Interviewer: The target is holo-[acyl-carrier-protein] synthase from Bacillota: MIRGIGTDIVEIERIKKAIKSNPNFINRFFTQKEIEYFKLRKFNANTISGNFAAKEAVSKALGSGFRGFGLKDIEVLRDELGKPIVNLSDKLYKMFNLDNYNIFISISHSNTDAIAYAIIEVI

The starting minibinder is: SILDSPYPYLFVIEFEVLVSKVLAVAAEILAIFAANPSHGNSSSAHFHPQPGGKVRVRITVRIRRIDAAERRHLRSLRRLKRRFAVR

Co-folded model of the target and the binder:
């Protein structure tokens, strides 16, 4: 059964400015595995903004946005086919009573924005 | 967004649907969210099982600034409620 849906739209220029003005921005908000993926993508701003938007969309689909947990609690990677994969920290499983669930996300870009959608399904 | 100030405008649209309609309602909500991208908007929907084969749907839209595009967005969601709401 569908538990929640979330969306987020992030201006890519706002992400660029955040990285430039705060040299710890990436290390603070992204996991080491996400940073390794960003290295493969040469720290492309579209990719970073997409992961940021996806984290925001998942937080909204959970029901509150980032209240009591942070951006690192939601990890966004890619499978071999380039399909987005979401991993949640153990903290989120407890906080939201997530026993048997699926998370589906979609990430896309325009010239100026990264857009993400998240659907959370309880099995 | 964590990058931005809080959104000053909050709109909640809440209604019940038959459990058999949940997938159709979810698909329509996604289509509406996708069709109305706007900077600073934040949209979500939650589905809560209810007695009698019903599901309560709560759609939350947070808006930084109300304009014609945002009014159309809200109107599309209200039209969806009229199509699927029980009663």
């Amino acid at each position: 059964m569908i538990r929640g849906i979330g969306t987020d739209i992030v201006e890519i220029e706002r992400i660029k400015k955040a990285i430039k003005s705060n040299p710890n921005f990436i290390n603070r908000f992204f996991t080491q595995k996400e940073i390794e993926y960003f290295k493969l993508r040469k720290f492309n701003a579209n990719t970073i903004s997409g992961n940021f938007a996806a984290k925001e969309a998942v937080s909204k689909a959970l029901g509150s946005g980032f209240r009591g947990f942070g951006l690192k609690d939601i990890e966004v990677l890619r499978d071999e086919l380039g399909k987005p994969i979401v991993n949640l920290s153990d903290k989120l499983y407890k906080m939201f009573n997530l026993d048997n669930y699926n998370i589906f996300i979609s990430i896309s870009h325009s010239n100026t924005d990264a857009i993400a959608y998240a659907i959370i399904e309880v099995i | 967004s964590i990058l931005d100030s809080p959104y000053p405008y909050l709109f909640v649209i809440e209604f019940e649907v038959l459990v058999s309609k949940v997938l159709a309602v979810a698909a329509e909500i996604l289509a509406i969210f996708a069709a109305n991208p706007s900077h600073g908007n934040s949209s979500s929907a939650h589905f809560h099982p209810q007695p009698g084969g019903k599901v309560r749907v709560r759609i939350t839209v947070r808006i930084r600034r109300i304009d014609a595009a945002e009014r159309r967005h809200l109107r599309s969601l209200r039209r969806l409620k009229r199509r699927f709401a029980v009663r």

Designer: All structures and binding effects here are computed predictions, not measurements.

Interviewer: The first mutant combines H39K and F47L. Binder His39 hydrogen-bonds to target Asp113, and Phe47, on the binder's second strand, rests against target Ile2, Arg3 and Ile5. The pair would impair recognition. True?

Designer: True, recognition is predicted to suffer. No reliable pose emerges; losing the histidine's bond or the phenyl ring's packing may be why. The starting sequence remains the working design.

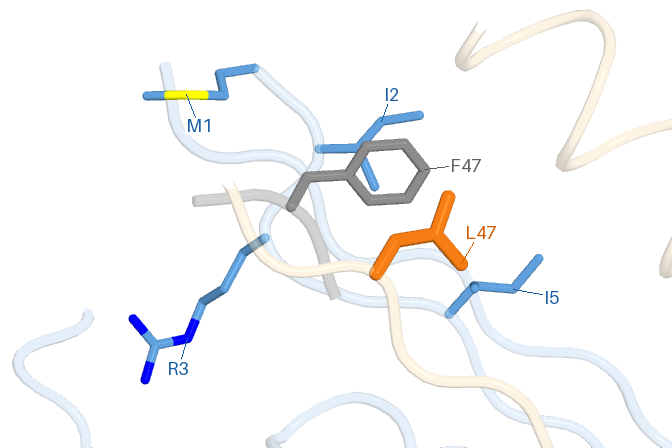
F47L beside target Ile2, Arg3 and Ile5, with the old side chain gray, the new orange and target residues blue. The close-ups each come from a single predicted structure, whose polar contacts are dashed; some don't hold up in repeat predictions, and the text doesn't count them.

Interviewer: Binder Ser1 hydrogen-bonds to target Glu56, while Ala26, in the binder's first helix, grazes target Ile2 and Ile5. Does S1L with A26M leave binding better or worse?

Designer: Far worse, by prediction, with no dependable placement. Leucine lacks serine's hydroxyl, and methionine may crowd the target's strand.

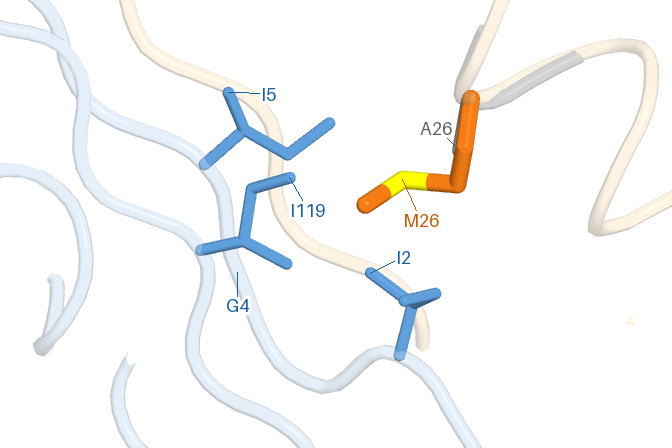
A26M overlaid on the earlier pose, near target Ile2, Gly4 and Ile5.

Interviewer: Binder Phe33 lies against target Ile5 and Thr7, and binder Phe47 shares that isoleucine. What is the net effect of F33S with F47D?

Designer: A large predicted loss, without a convincing complex. Two small polar groups probably cover this hydrophobic patch poorly.

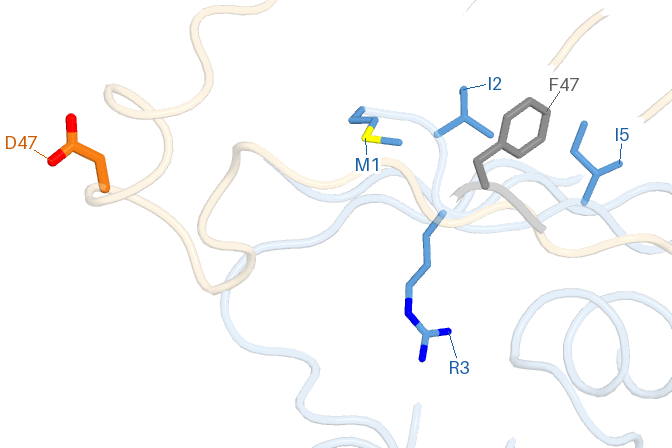
F47D overlaid on the earlier pose, near target Ile2, Arg3 and Ile5.

Interviewer: Binder Asp4 forms a salt bridge with target Arg14, and Val55, on the binder's third strand, touches target Met1. Should I expect D4Q with V55F to boost binding?

Designer: No, expect a steep decline. The pose is uncertain, but glutamine removes the bridging charge, and phenylalanine may be too bulky.

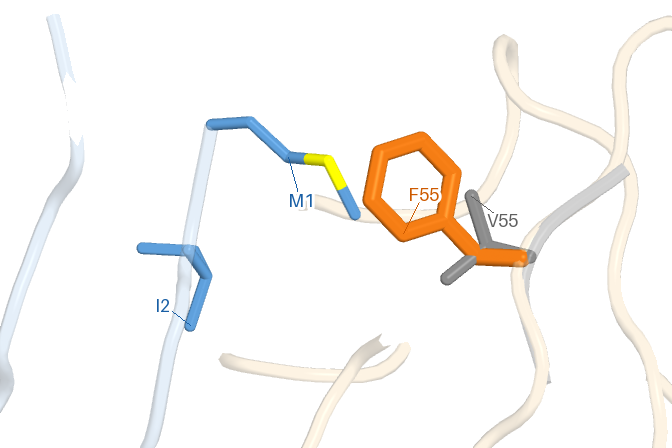
V55F overlaid on the earlier pose, near target Met1 and Ile2.

Interviewer: D4W replaces that same aspartate, and L30Y a helix leucine nestled against target Ile5, Tyr117 and Ile119. How does this mutant compare with the working design?

Designer: It is predicted to bind far worse, with no settled pose. Tryptophan cannot make the salt bridge, and tyrosine may overfill the leucine's space.

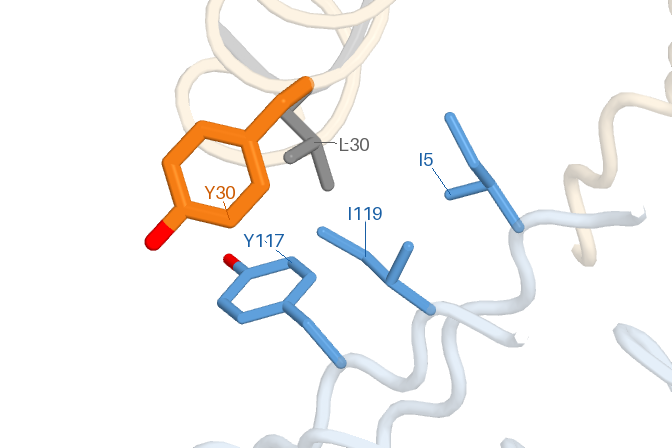
L30Y overlaid on the earlier pose, near target Ile5, Tyr117 and Ile119.

Interviewer: Binder His39 meets target Glu11 and Asp113, and binder Pro49 meets target Met1. H39K with P49I would impair recognition. True?

Designer: True, severely, in the prediction, and the placement is unreliable. Despite the acidic neighbours, lysine may not reproduce histidine's geometry, though replacing proline could also matter.

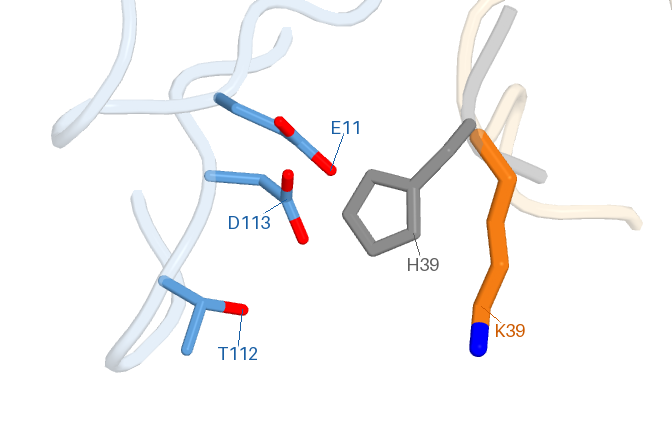
H39K overlaid on the earlier pose, near target Glu11 and Asp113.

Interviewer: Binder Ala45 pairs backbones with target Ile5, while binder Val55 contacts target Met1. Tell me whether A45W with V55M binds better or worse.

Designer: Far worse, as modelled, with no trustworthy pose. Backbone bonds need the strands close together, and tryptophan may force them apart.

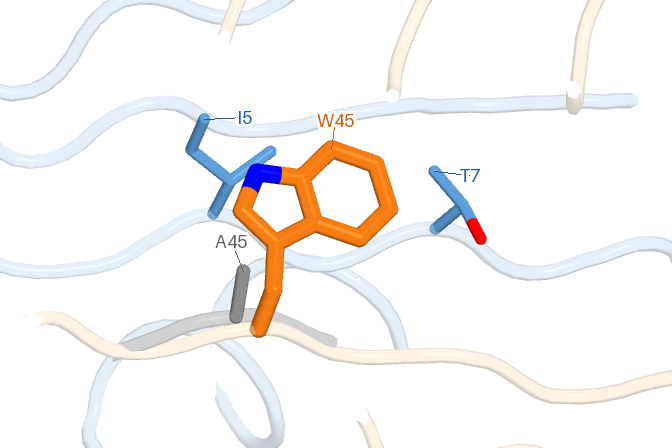
A45W beside target Ile5 and Thr7.

Interviewer: Binder Ala26 skims target Ile2 and Ile5, and binder Ser38, in a loop, skims target Ile9. What is the net effect of A26I with S38Q?

Designer: A predicted loss in binding. Branched isoleucine may fit poorly, but without a firm pose the contacts cannot settle it.

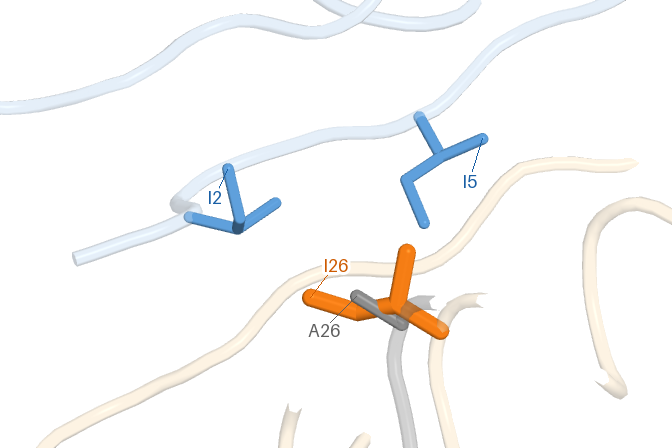
A26I beside target Ile2 and Ile5.

Interviewer: L3F changes a loop leucine lying against target Ile15 and Phe52, and A26V changes that same helix alanine. Should I expect a boost?

Designer: No, expect a sharp decline, with no clear bound arrangement. Both mutations stay hydrophobic, so size or shape is the likelier problem.

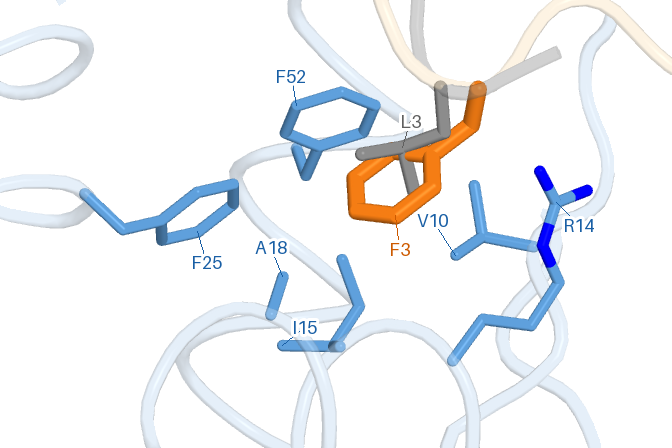
L3F among target Arg14, Ile15 and Phe52.

Interviewer: L3A shortens that leucine, and A45I enlarges the alanine paired with target Ile5. How does the binder compare now?

Designer: It is predicted to bind worse, again without a secure pose. Alanine may leave a gap against the target's helices, and isoleucine may hinder strand pairing.

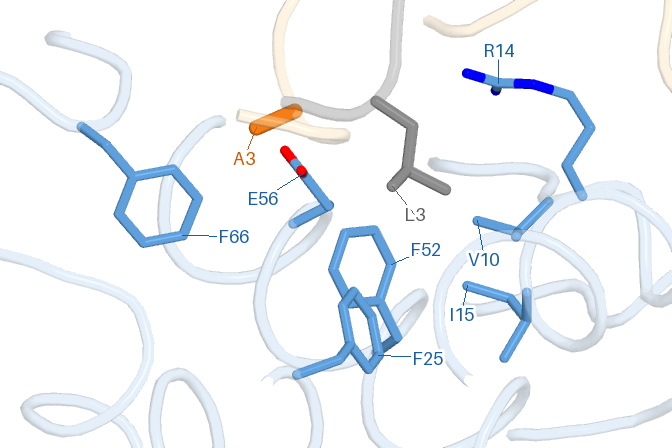
L3A among target Arg14, Ile15 and Phe52.

Interviewer: Binder Phe33 covers target Ile5 and Thr7, and binder Arg64 sits near the similarly charged target Arg14. F33R with R64L would impair recognition. True?

Designer: True, predicted recognition falls greatly, and the pose is unresolved. Placing a charge against a hydrophobic surface may outweigh any relief from repulsion.

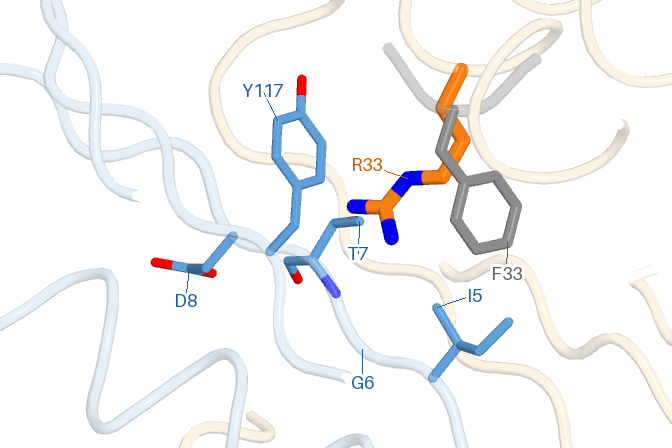
F33R overlaid on the earlier pose, near target Ile5, Thr7 and Tyr117.

Interviewer: F33M replaces that same ring, and G40A changes a loop glycine with no lasting target contact. Better or worse?

Designer: Far better, by prediction, so this becomes the working design. Binder Met33 keeps both of the ring's partners, and Ala40 still makes no consistent contact. Binder His39 gains target Val10, although binder Ser43 loses its bonds to target Thr7. Flexible methionine may fit more comfortably, or alanine may stiffen the loop; neither is tested alone.

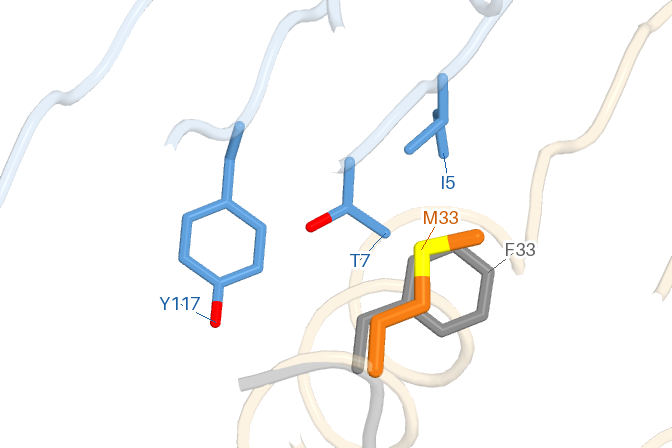
F33M beside target Ile5, Thr7 and Tyr117.

Interviewer: On the binder, helix residue Val19 brushes target Met1, and strand residue Ser44 touches target Lys60. What is the net effect of V19R with S44F?

Designer: A predicted gain, and both carry forward. Arg19 still only brushes its partner, while Phe44 reaches target Lys60 and Ser64. Binder Arg62 also bonds to that serine's backbone, though it nears the positive target Arg67. The wider contact may help, but the credit cannot be divided.

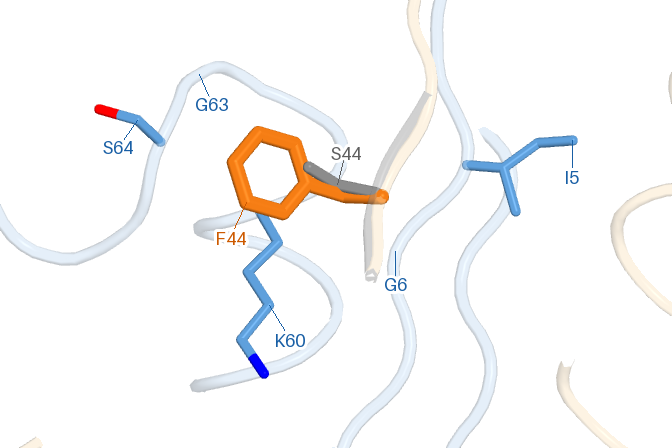
S44F beside target Lys60, Gly63 and Ser64.

Interviewer: Binder His39 now lies along target Ile9, Val10 and Glu11 and bonds to Asp113. Binder His46 bonds to the target backbone at Lys60, Ala61 and Gly63. Should H39L with H46D boost binding?

Designer: No, expect a large decline. Leu39 keeps no steady contact, and Asp46 only grazes the target. Binder Ala40 and Asn41 make new hydrogen bonds, which apparently cannot replace those of the histidines.

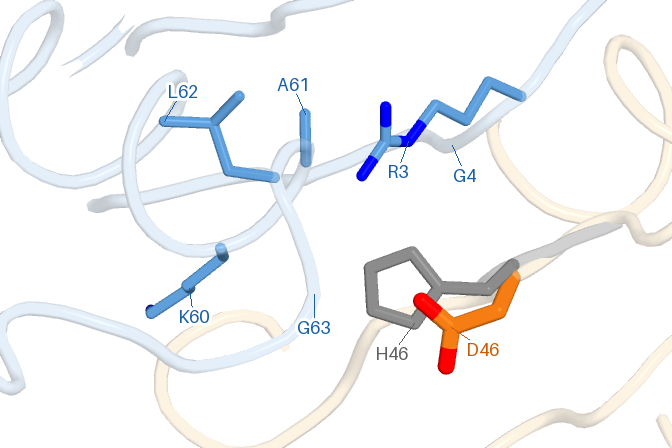
H46D beside target Lys60, Ala61 and Gly63.

Interviewer: Binder Ala26 lightly touches target Ile2 and Ile5, and binder Phe44 rests on target Lys60 and Ser64. Following A26Q with F44D, how does binding compare?

Designer: It is predicted to be far worse. Gln26 bonds to the backbone of target Ile2, but binder Val55 loses target Met1. Asp44 keeps target Lys60 and loses Ser64. Glutamine may displace the neighbouring packing, consistent with the earlier mutants that enlarge position 26.

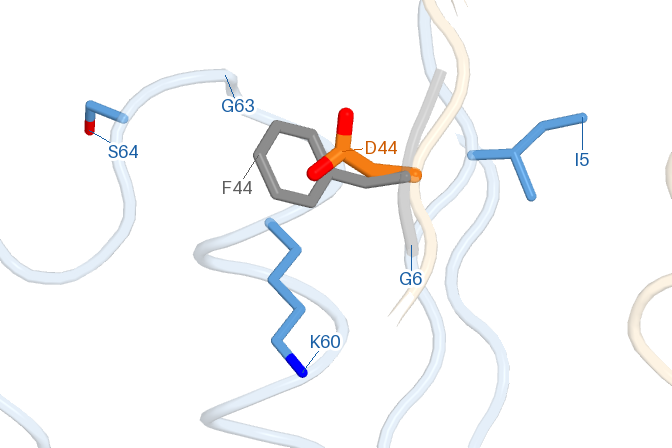
F44D beside target Lys60, Gly63 and Ser64.

Interviewer: L23H changes a helix leucine touching target Ile2, and F44N replaces that same phenylalanine. Together they would impair recognition. True?

Designer: Not true; predicted recognition stays about steady, and the working design is unchanged. His23 retains the contact, and Asn44 bonds to the target backbone at Lys60 and Gly63. Binder Ser43, His46 and Arg62 lose some hydrogen bonding, so gains and losses may cancel.

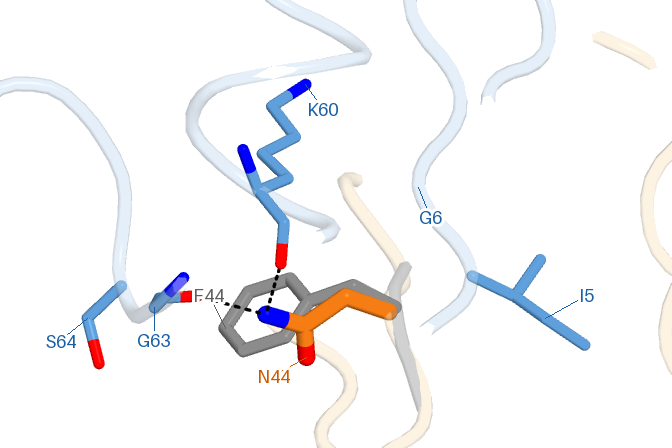
F44N beside target Lys60, Gly63 and Ser64.

Interviewer: Binder Pro37, in a loop, touches target Ile115, and binder Phe44 still meets target Lys60 and Ser64. Does P37L with F44D leave binding better or worse?

Designer: Better, as computed, and both are kept. Leu37 spreads across target Asp8, Ile9 and Ile115, while Asp44 holds only target Lys60. Leucine's broader packing plausibly helps, though it is not isolated. Since F44D appears in both a gain and a loss, A26Q looks the likelier cause of that earlier decline.

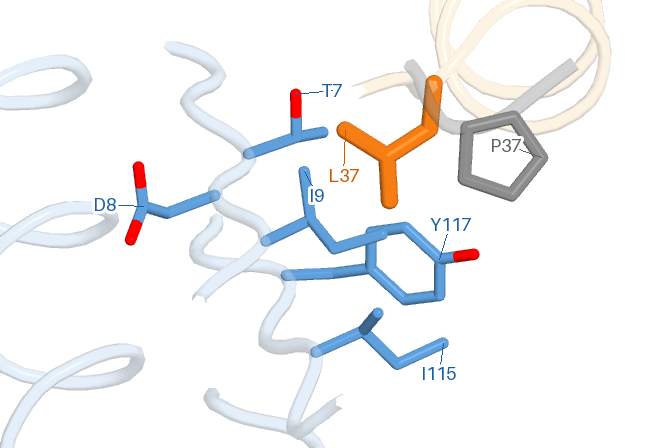
P37L beside target Asp8, Ile9 and Ile115.

Interviewer: Which design is best overall?

Designer: The one carrying V19R, F33M, P37L, G40A and S44D, with a confidently modelled interface and far better predicted binding than the start: SILDSPYPYLFVIEFEVLRSKVLAVAAEILAIMAANLSHANSSDAHFHPQPGGKVRVRITVRIRRIDAAERRHLRSLRRLKRRFAVR

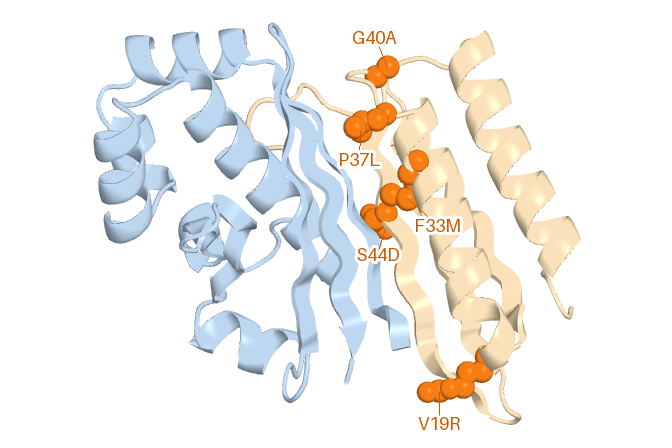
The final complex, with the target pale blue, the binder pale orange and side chains differing from the start as orange spheres.

Interviewer: What does this target want from a binder?

Designer: The predictions favor a strand pairing with target Arg3 and Ile5 through binder Phe47 and a small Ala45. Alongside it, they favor hydrophobic cover of the target's sheet from binder Leu30, Met33 and Leu37, with Pro49 and Val55 against target Met1.

They also favor keeping the binder's polar anchors: His39 for target Asp113, His46 for the backbone around target Lys60, and Asp4 for target Arg14. Medium-sized binder Leu3 appears to suit target Ile15 and Phe52, while binder position 44 accepts aromatic, polar or acidic side chains.

They disfavor enlarging binder Ala26, Ala45 or Val55, putting polar or charged groups at position 33, and replacing the anchoring histidines. Because the mutations come in pairs, each single-position preference remains an inference.